# Side-chain swaps in a nanobody against a DUF2188 protein

The target was a DUF2188 domain-containing protein from Halieaceae.

Target sequence: MTDVYVVRNQLGHYWGKGKAWADGSDPRSVARFRHEDEAVNTLFELSSRDIELRGEVLAVTLSERGEPQVTPSDHPLPQEPEEDDEDAAAASGEDALSS

Starting nanobody, numbered sequentially along the chain: QVQLQESGGGLVQAGGSLRLSCAASGNTGIAYIWGWYRQAPGKEREFVASIKWDGTTEYADSVKGRFTISRDNAKNTVYLQMNSLKPEDTAVYYCAVIFKYGYPRPTFELYWGQGTQVTVSS

The predicted pose of the binder on its target:
Amino acid sequence: MTDVYVVRNQLGHYWGKGKAWADGSDPRSVARFRHEDEAVNTLFELSSRDIELRGEVLAVTLSERGEPQVTPSDHPLPQEPEEDDEDAAAASGEDALSS
Amino acid sequence: QVQLQESGGGLVQAGGSLRLSCAASGNTGIAYIWGWYRQAPGKEREFVASIKWDGTTEYADSVKGRFTISRDNAKNTVYLQMNSLKPEDTAVYYCAVIFKYGYPRPTFELYWGQGTQVTVSS
């Protein structure tokens, strides 16, 4: 019944809530848009800053838990620079907060 | 597959006019929005103008009053009429379209043209 829109690139990655591409394995990380115009505008903005982007907007349904039902990509995300400090700890702490 | 073909670029003196065209071919859908963008050397690609399926237009402040976007749905073509051209309008101009496919769960796919050079001499 309820559809939301997500932005997907040529590698099958989804534009994420953290303003970075996500592979879709964790639907909570995928930005969702209630209206198609919002998603379309986002795709245009991303494309204007990345000429290699070949993207699309998809309508997807929400799961029972309210998360977008997306297909995880077969392509790996680009490797992040190695990190070994507080940034990793902060990210882990935030992920564990809801328990 | 969709291909976009831009035309109408070239060299023009300041104060002059050019009309750009961009025609889509291949497996086209419903043209949801057309856009024109431009990129000058050493600068980021910037928005110029857009026209939505319902006829709504938007323009960058730098081109308002001088540029007009229009379309011909039957030809799957978008146009950019550029009047009162200035040297700062010199750039590669790119057209873009988002096609809407399918129902009731549509997909919107973005396609870019390869660009056409506009050079405005002083």

All structures and changes in binding were computed, not measured.

## A96G+K100R

In the binder's CDR3, A96 grazed target F44 and K100 grazed target E36. Once both swaps were adopted, the binder was predicted to bind more loosely than the incumbent (the best design so far, here the starting one), which was kept. R100 still only grazed E36, and G96 made no steady contact. Binder Y37 gained a hydrogen bond to the F44 backbone, but binder L110 stopped packing against F44, suggesting a poorer fit around that ring.

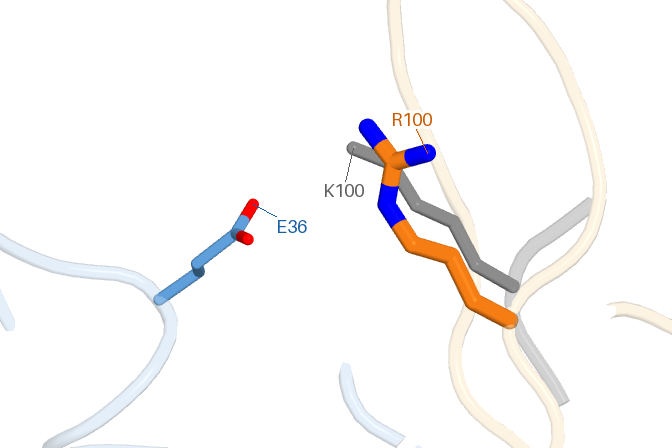
K100R beside target E36, with the old side chain in gray, the new one in orange and the target in blue. Here and below, any dashes link polar atoms that lie close in one sampled model; the text follows the consensus of the predictions, so the two can differ.

## Y32V+R105S

Y32 in CDR1 hydrogen-bonded to target E36 and D37 and packed against E36 and V40, while R105 in CDR3 formed a salt bridge with target D3. With these swaps, predicted binding came out far weaker than for the incumbent. The mutant could not be placed reliably. Valine lacks the ring and hydroxyl, and serine the charge and reach, so either loss could have been responsible.

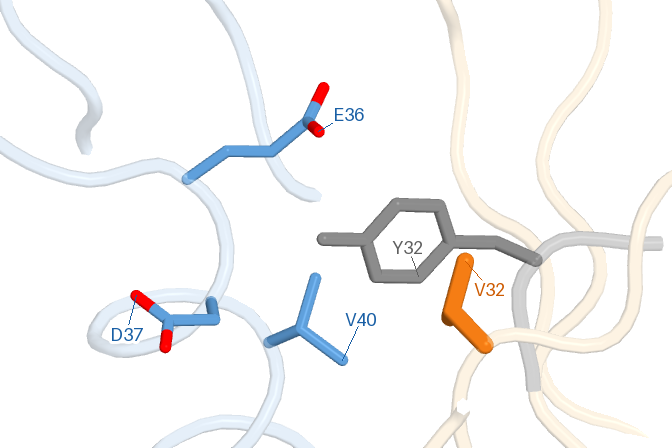
Y32V with target E36, D37 and V40.

## R105K+F108Y

R105 paired with target D3. F108, also in CDR3, lay against target Y5, E36, V40 and V57 and made a backbone hydrogen bond with V57. Bearing both substitutions, the binder was expected to bind less strongly and was dropped. Its placement was uncertain. Lysine keeps the charge but lacks arginine's broad hydrogen-bonding group, a possible cost that could not be separated from the effect of F108Y.

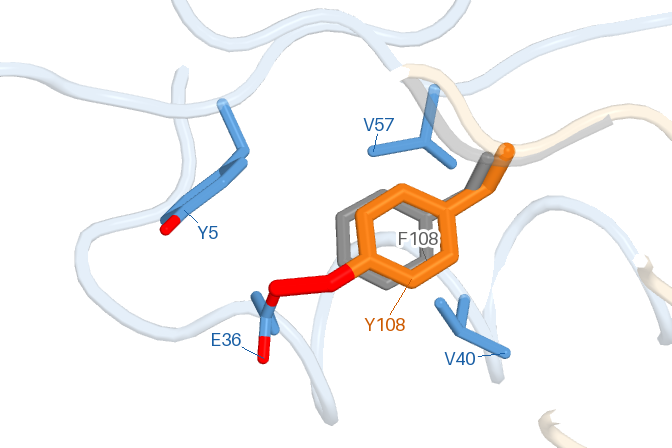
F108Y among target Y5, E36, V40 and V57.

## I33R+K52W

I33 in CDR1 packed against target F44, and K52 in CDR2 formed a salt bridge with target D37. In the prediction the change seemed to help, and this mutant became the incumbent. R33 kept the F44 contact and added a hydrogen bond to target N41, while W52 rested on D37 and V40. Binder framework residue W112 gained a hydrogen bond to target S47 and packing against S48. Broader coverage of the target helix probably outweighed the lost salt bridge.

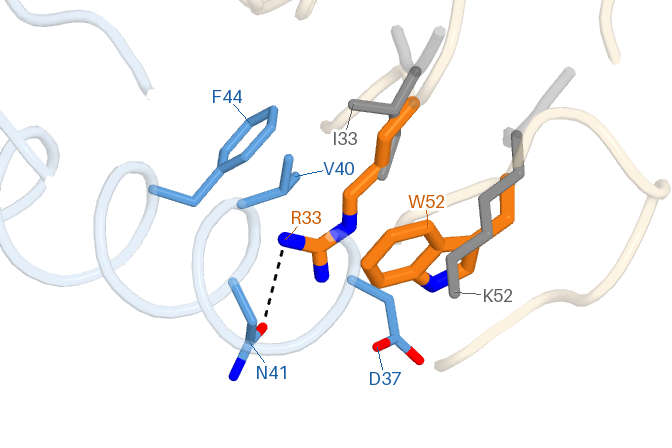
I33R and K52W with target D37, V40, N41 and F44.

## T107G+F108Y+E109R

In CDR3, T107 packed against target E56 and L58, F108 lay between the target's helix and strands, and E109 sat near the like charge of E56. Set against the incumbent, the mutant was computed to be far worse and was discarded. No dependable complex emerged. Glycine removes a packing side chain and may have loosened the backbone beside the target strand, although no swap was isolated.

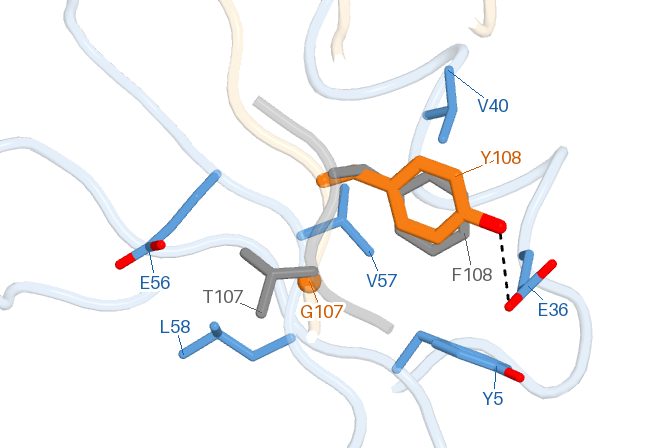
F108Y and T107G with target Y5, E36, V40, E56, V57 and L58.

## Y32H+F108Y

Y32 hydrogen-bonded to target E36 and packed against E36 and V40, both of which F108 also touched. Once these swaps were adopted, the binder was predicted to bind far more loosely, so the incumbent stayed. The binding mode was unresolved. The shorter histidine may not have reproduced tyrosine's reach and packing, but both swaps altered the same patch.

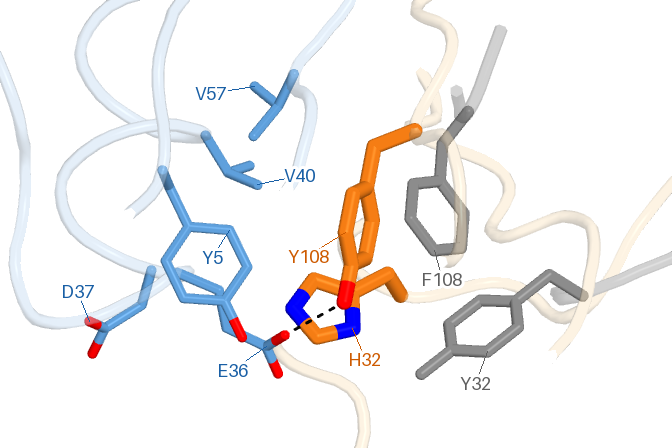
F108Y and Y32H with target Y5, E36, D37, V40 and V57.

## R105K+L110N

R105 held the salt bridge with target D3, and L110 in CDR3 packed against target L43 and F44. With this pair, modelled binding came out far weaker than for the incumbent. The mutant had no well-defined position on the target. Asparagine put a polar amide where leucine had covered hydrophobic side chains, plausibly compounding any cost of lysine at 105.

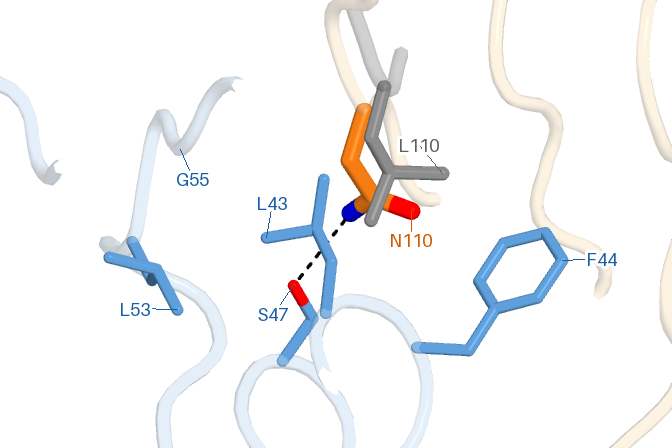
L110N with target L43, F44, S47, L53 and G55.

## D54Y+E109R

D54 in CDR2 made no steady contact, and E109 lay close to target E56. Bearing these substitutions, the binder was predicted to bind more strongly and became the incumbent. Y54 hydrogen-bonded to target D37, and R109 formed a salt bridge with E56. Binder Y32 regained its hydrogen bond to D37, and binder R33 now packed against target V40. Replacing two carboxylates facing an acidic surface probably turned repulsion into attraction, though each swap's share was unknown.

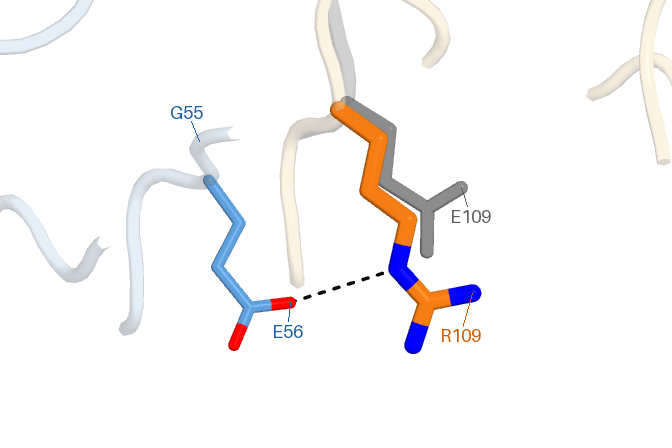
E109R beside target G55 and E56.

## R33L+W52R

R33 packed against target V40 and F44 and hydrogen-bonded to N41, while W52 covered target D37 and V40. The change seemed to hurt predicted binding and was not kept. L33 retained only F44, and R52 formed a salt bridge with D37. Binder Y32 and Y54 lost their hydrogen bonds to target E36 and D37, respectively. As in the starting design, an aliphatic residue at 33 with a cation at 52 appeared to fit this helix less well.

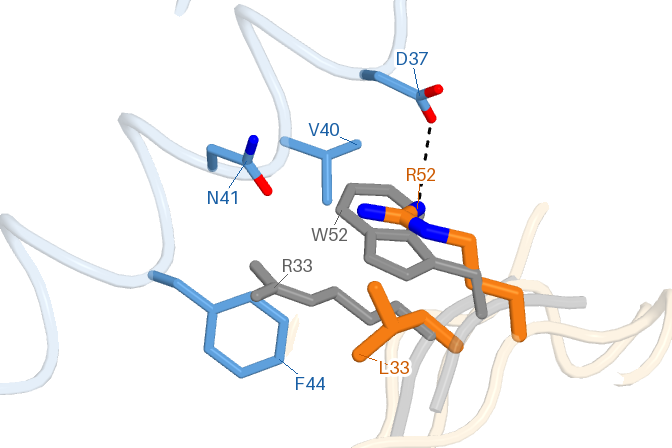
R33L and W52R with target D37, V40, N41 and F44.

## G29S+T57I+F108Y

Neither G29 in CDR1 nor T57 in CDR2 of the binder made steady contact, whereas F108 packed against target Y5, E36, V40 and V57. Compared with the incumbent, this mutant was computed to be better and replaced it. S29 and I57 stayed clear of the target. Y108 hydrogen-bonded to E36 and kept its predecessor's contacts apart from Y5, although binder K100 lost a salt bridge with E36. The new hydroxyl was a plausible source of the gain, but was not tested alone. Earlier F108Y mutants may have suffered from their accompanying swaps or different backgrounds.

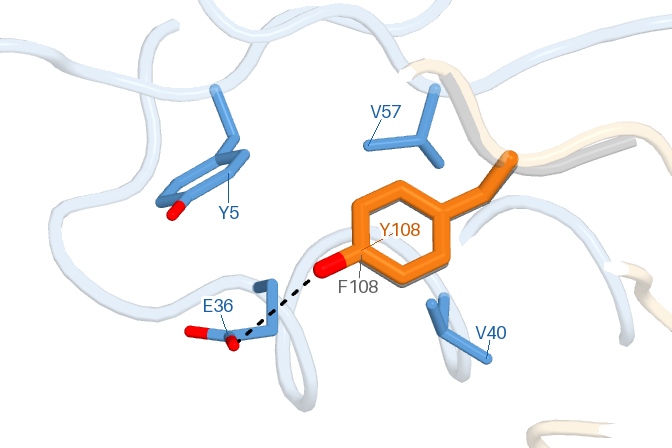
F108Y with target Y5, E36, V40 and V57.

## R33W+I98W

R33 and the CDR3 residue I98 both packed against target V40 and F44, and R33 also hydrogen-bonded to N41. Once both tryptophans were adopted, the binder was expected to bind far more loosely, and the incumbent stood. No trustworthy placement was found. Two bulky rings may have overcrowded an already filled patch.

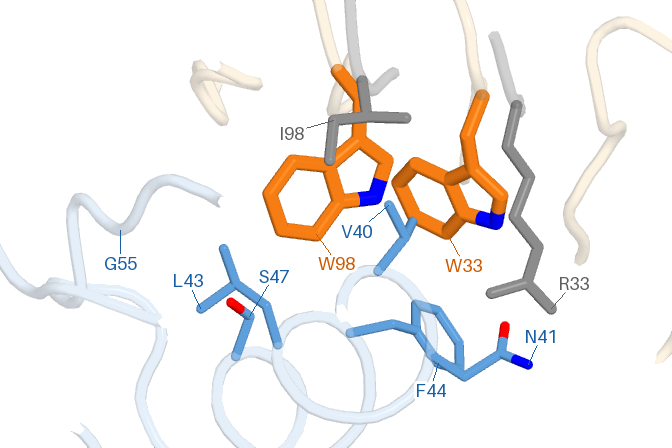
I98W and R33W with target V40, N41, L43, F44, S47 and G55.

## P106F+Y108N

P106 in CDR3 brushed target V57, L58 and A59, while Y108 packed against E36, V40 and V57. With these swaps, predicted binding came out far weaker than for the incumbent. F106 added no firm contact. N108 kept the hydrogen bonds to E36 and the V57 backbone but lost the packing, and binder R105 let go of target D3 and A59. Hydrogen bonds apparently could not replace the ring, and losing proline may have reshaped the loop.

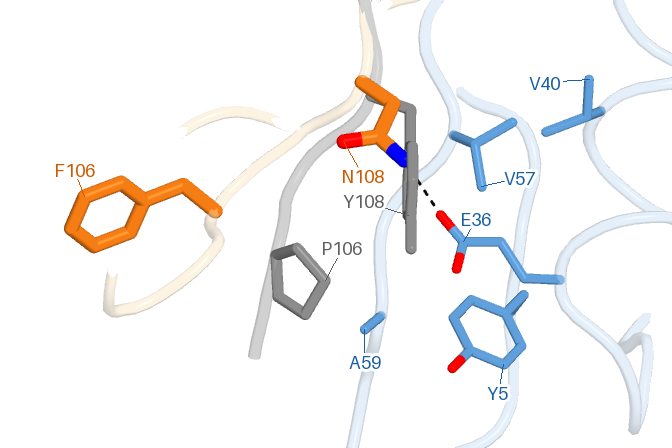
Y108N and P106F with target Y5, E36, V40, V57 and A59.

## G35M+Y54R+R105L

G35 in CDR1 grazed target F44, Y54 hydrogen-bonded to and packed against target D37, and R105 paired with target D3 while resting on A59. Bearing these substitutions, the binder was modelled to bind much less strongly and was set aside. M35 packed against F44, and L105 against target A59 and T61, but the D3 salt bridge was gone. R54 found no steady partner, and binder Y32 also lost D37. The added hydrophobic contact probably could not offset these polar losses.

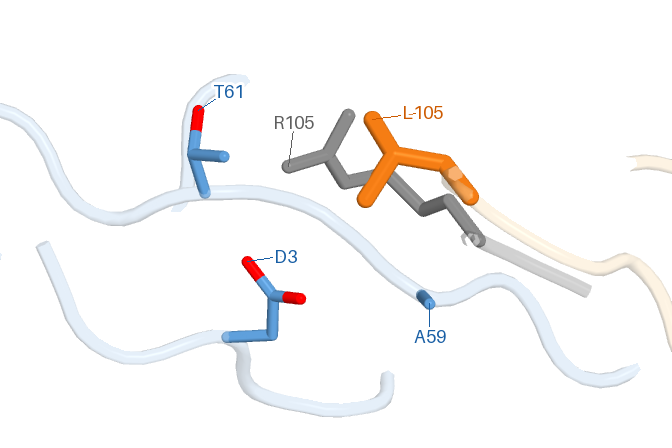
R105L with target D3, A59 and T61.

## Y54R+I98R+P106Y

Y54 engaged target D37, I98 packed against target V40 and F44, and P106 skimmed target V57 to A59. The change seemed to hurt predicted binding severely and was rejected. The complex was too uncertain to show contacts. Arginine at 98 would bring charge into a hydrophobic patch, and the other swaps resembled ones in earlier losing mutants, so any of them could have contributed.

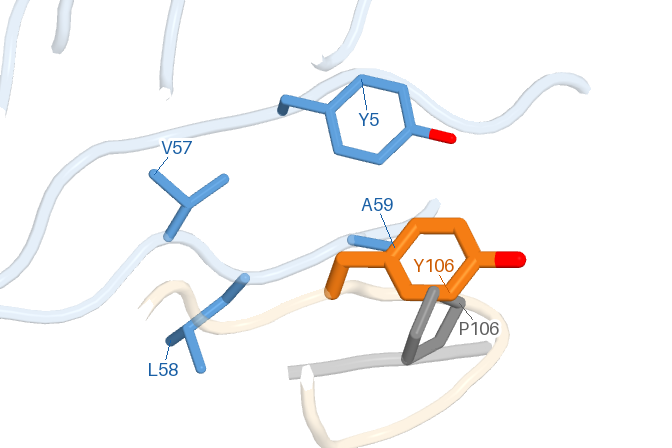
P106Y laid onto the earlier design's pose, with target Y5, V57, L58 and A59.

## I98W+Y108H

I98 lay against target V40 and F44, and Y108 against E36, V40 and V57. Relative to the incumbent, the mutant was computed to be far worse and was not retained. It settled into no reliable arrangement. Tryptophan may again have been too large at 98, while histidine offered a smaller, more polar ring at 108.

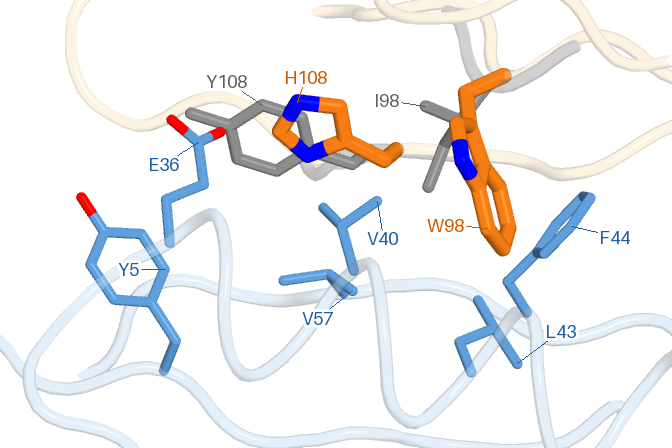
Y108H and I98W with target Y5, E36, V40, L43, F44 and V57.

## Y32K+Y108H

Y32 packed against target E36, D37 and V40 and hydrogen-bonded to D37, while Y108 hydrogen-bonded to E36 and shared the V40 contact. Once these swaps were adopted, the binder was predicted to bind far more loosely, leaving the incumbent in place. Its orientation was again uncertain. A positive charge near the acidic residues apparently did not compensate for losing both tyrosines.

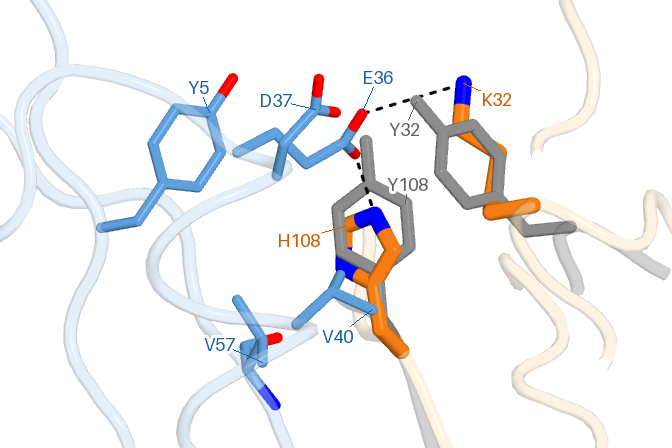
Y108H and Y32K with target Y5, E36, D37, V40 and V57.

## Best design

The best design carried G29S+I33R+K52W+D54Y+T57I+F108Y+E109R. It was predicted to bind far better than the starting nanobody, with a confidently modelled interface.

Final sequence: QVQLQESGGGLVQAGGSLRLSCAASGNTSIAYRWGWYRQAPGKEREFVASIWWYGTIEYADSVKGRFTISRDNAKNTVYLQMNSLKPEDTAVYYCAVIFKYGYPRPTYRLYWGQGTQVTVSS

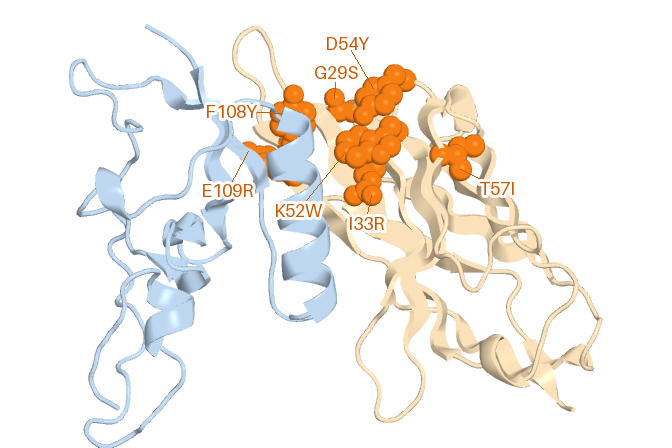
The whole final complex, with the target in pale blue, the binder in pale orange and the side chains that differ from the start as orange spheres.

## What this target wants from a binder

The predictions favored large aromatic side chains at the acidic end of the target helix. Binder Y32, W52, Y54 and Y108 together covered target E36, D37 and V40, with the tyrosines also supplying hydrogen bonds. Around target V40, L43 and F44, they favored modest hydrophobic side chains, namely binder A96, I98 and L110, flanked by R33 reaching target N41. The binder's framework residues Y37, R45 and W112 covered the helix around target S47 and S48, and binder E44 paired with target R49.

Along the target strands, the preferred designs placed arginines at binder 105 and 109, opposite target D3 and E56. Binder T107 packed against E56 and L58, and the backbones of binder 108 and 110 hydrogen-bonded to target V57 and G55.

The predictions argued against replacing Y32, P106 or R105, shrinking the ring at 108, putting bulk or charge at 98, and introducing glycine at 107 or a polar residue at 110. Positive charge was not favored everywhere on this acidic target, since mutants with cations at binder 32, 52 or 54 fared worse than those with aromatics there. Because every mutant combined swaps, these preferences remain inferences about individual positions.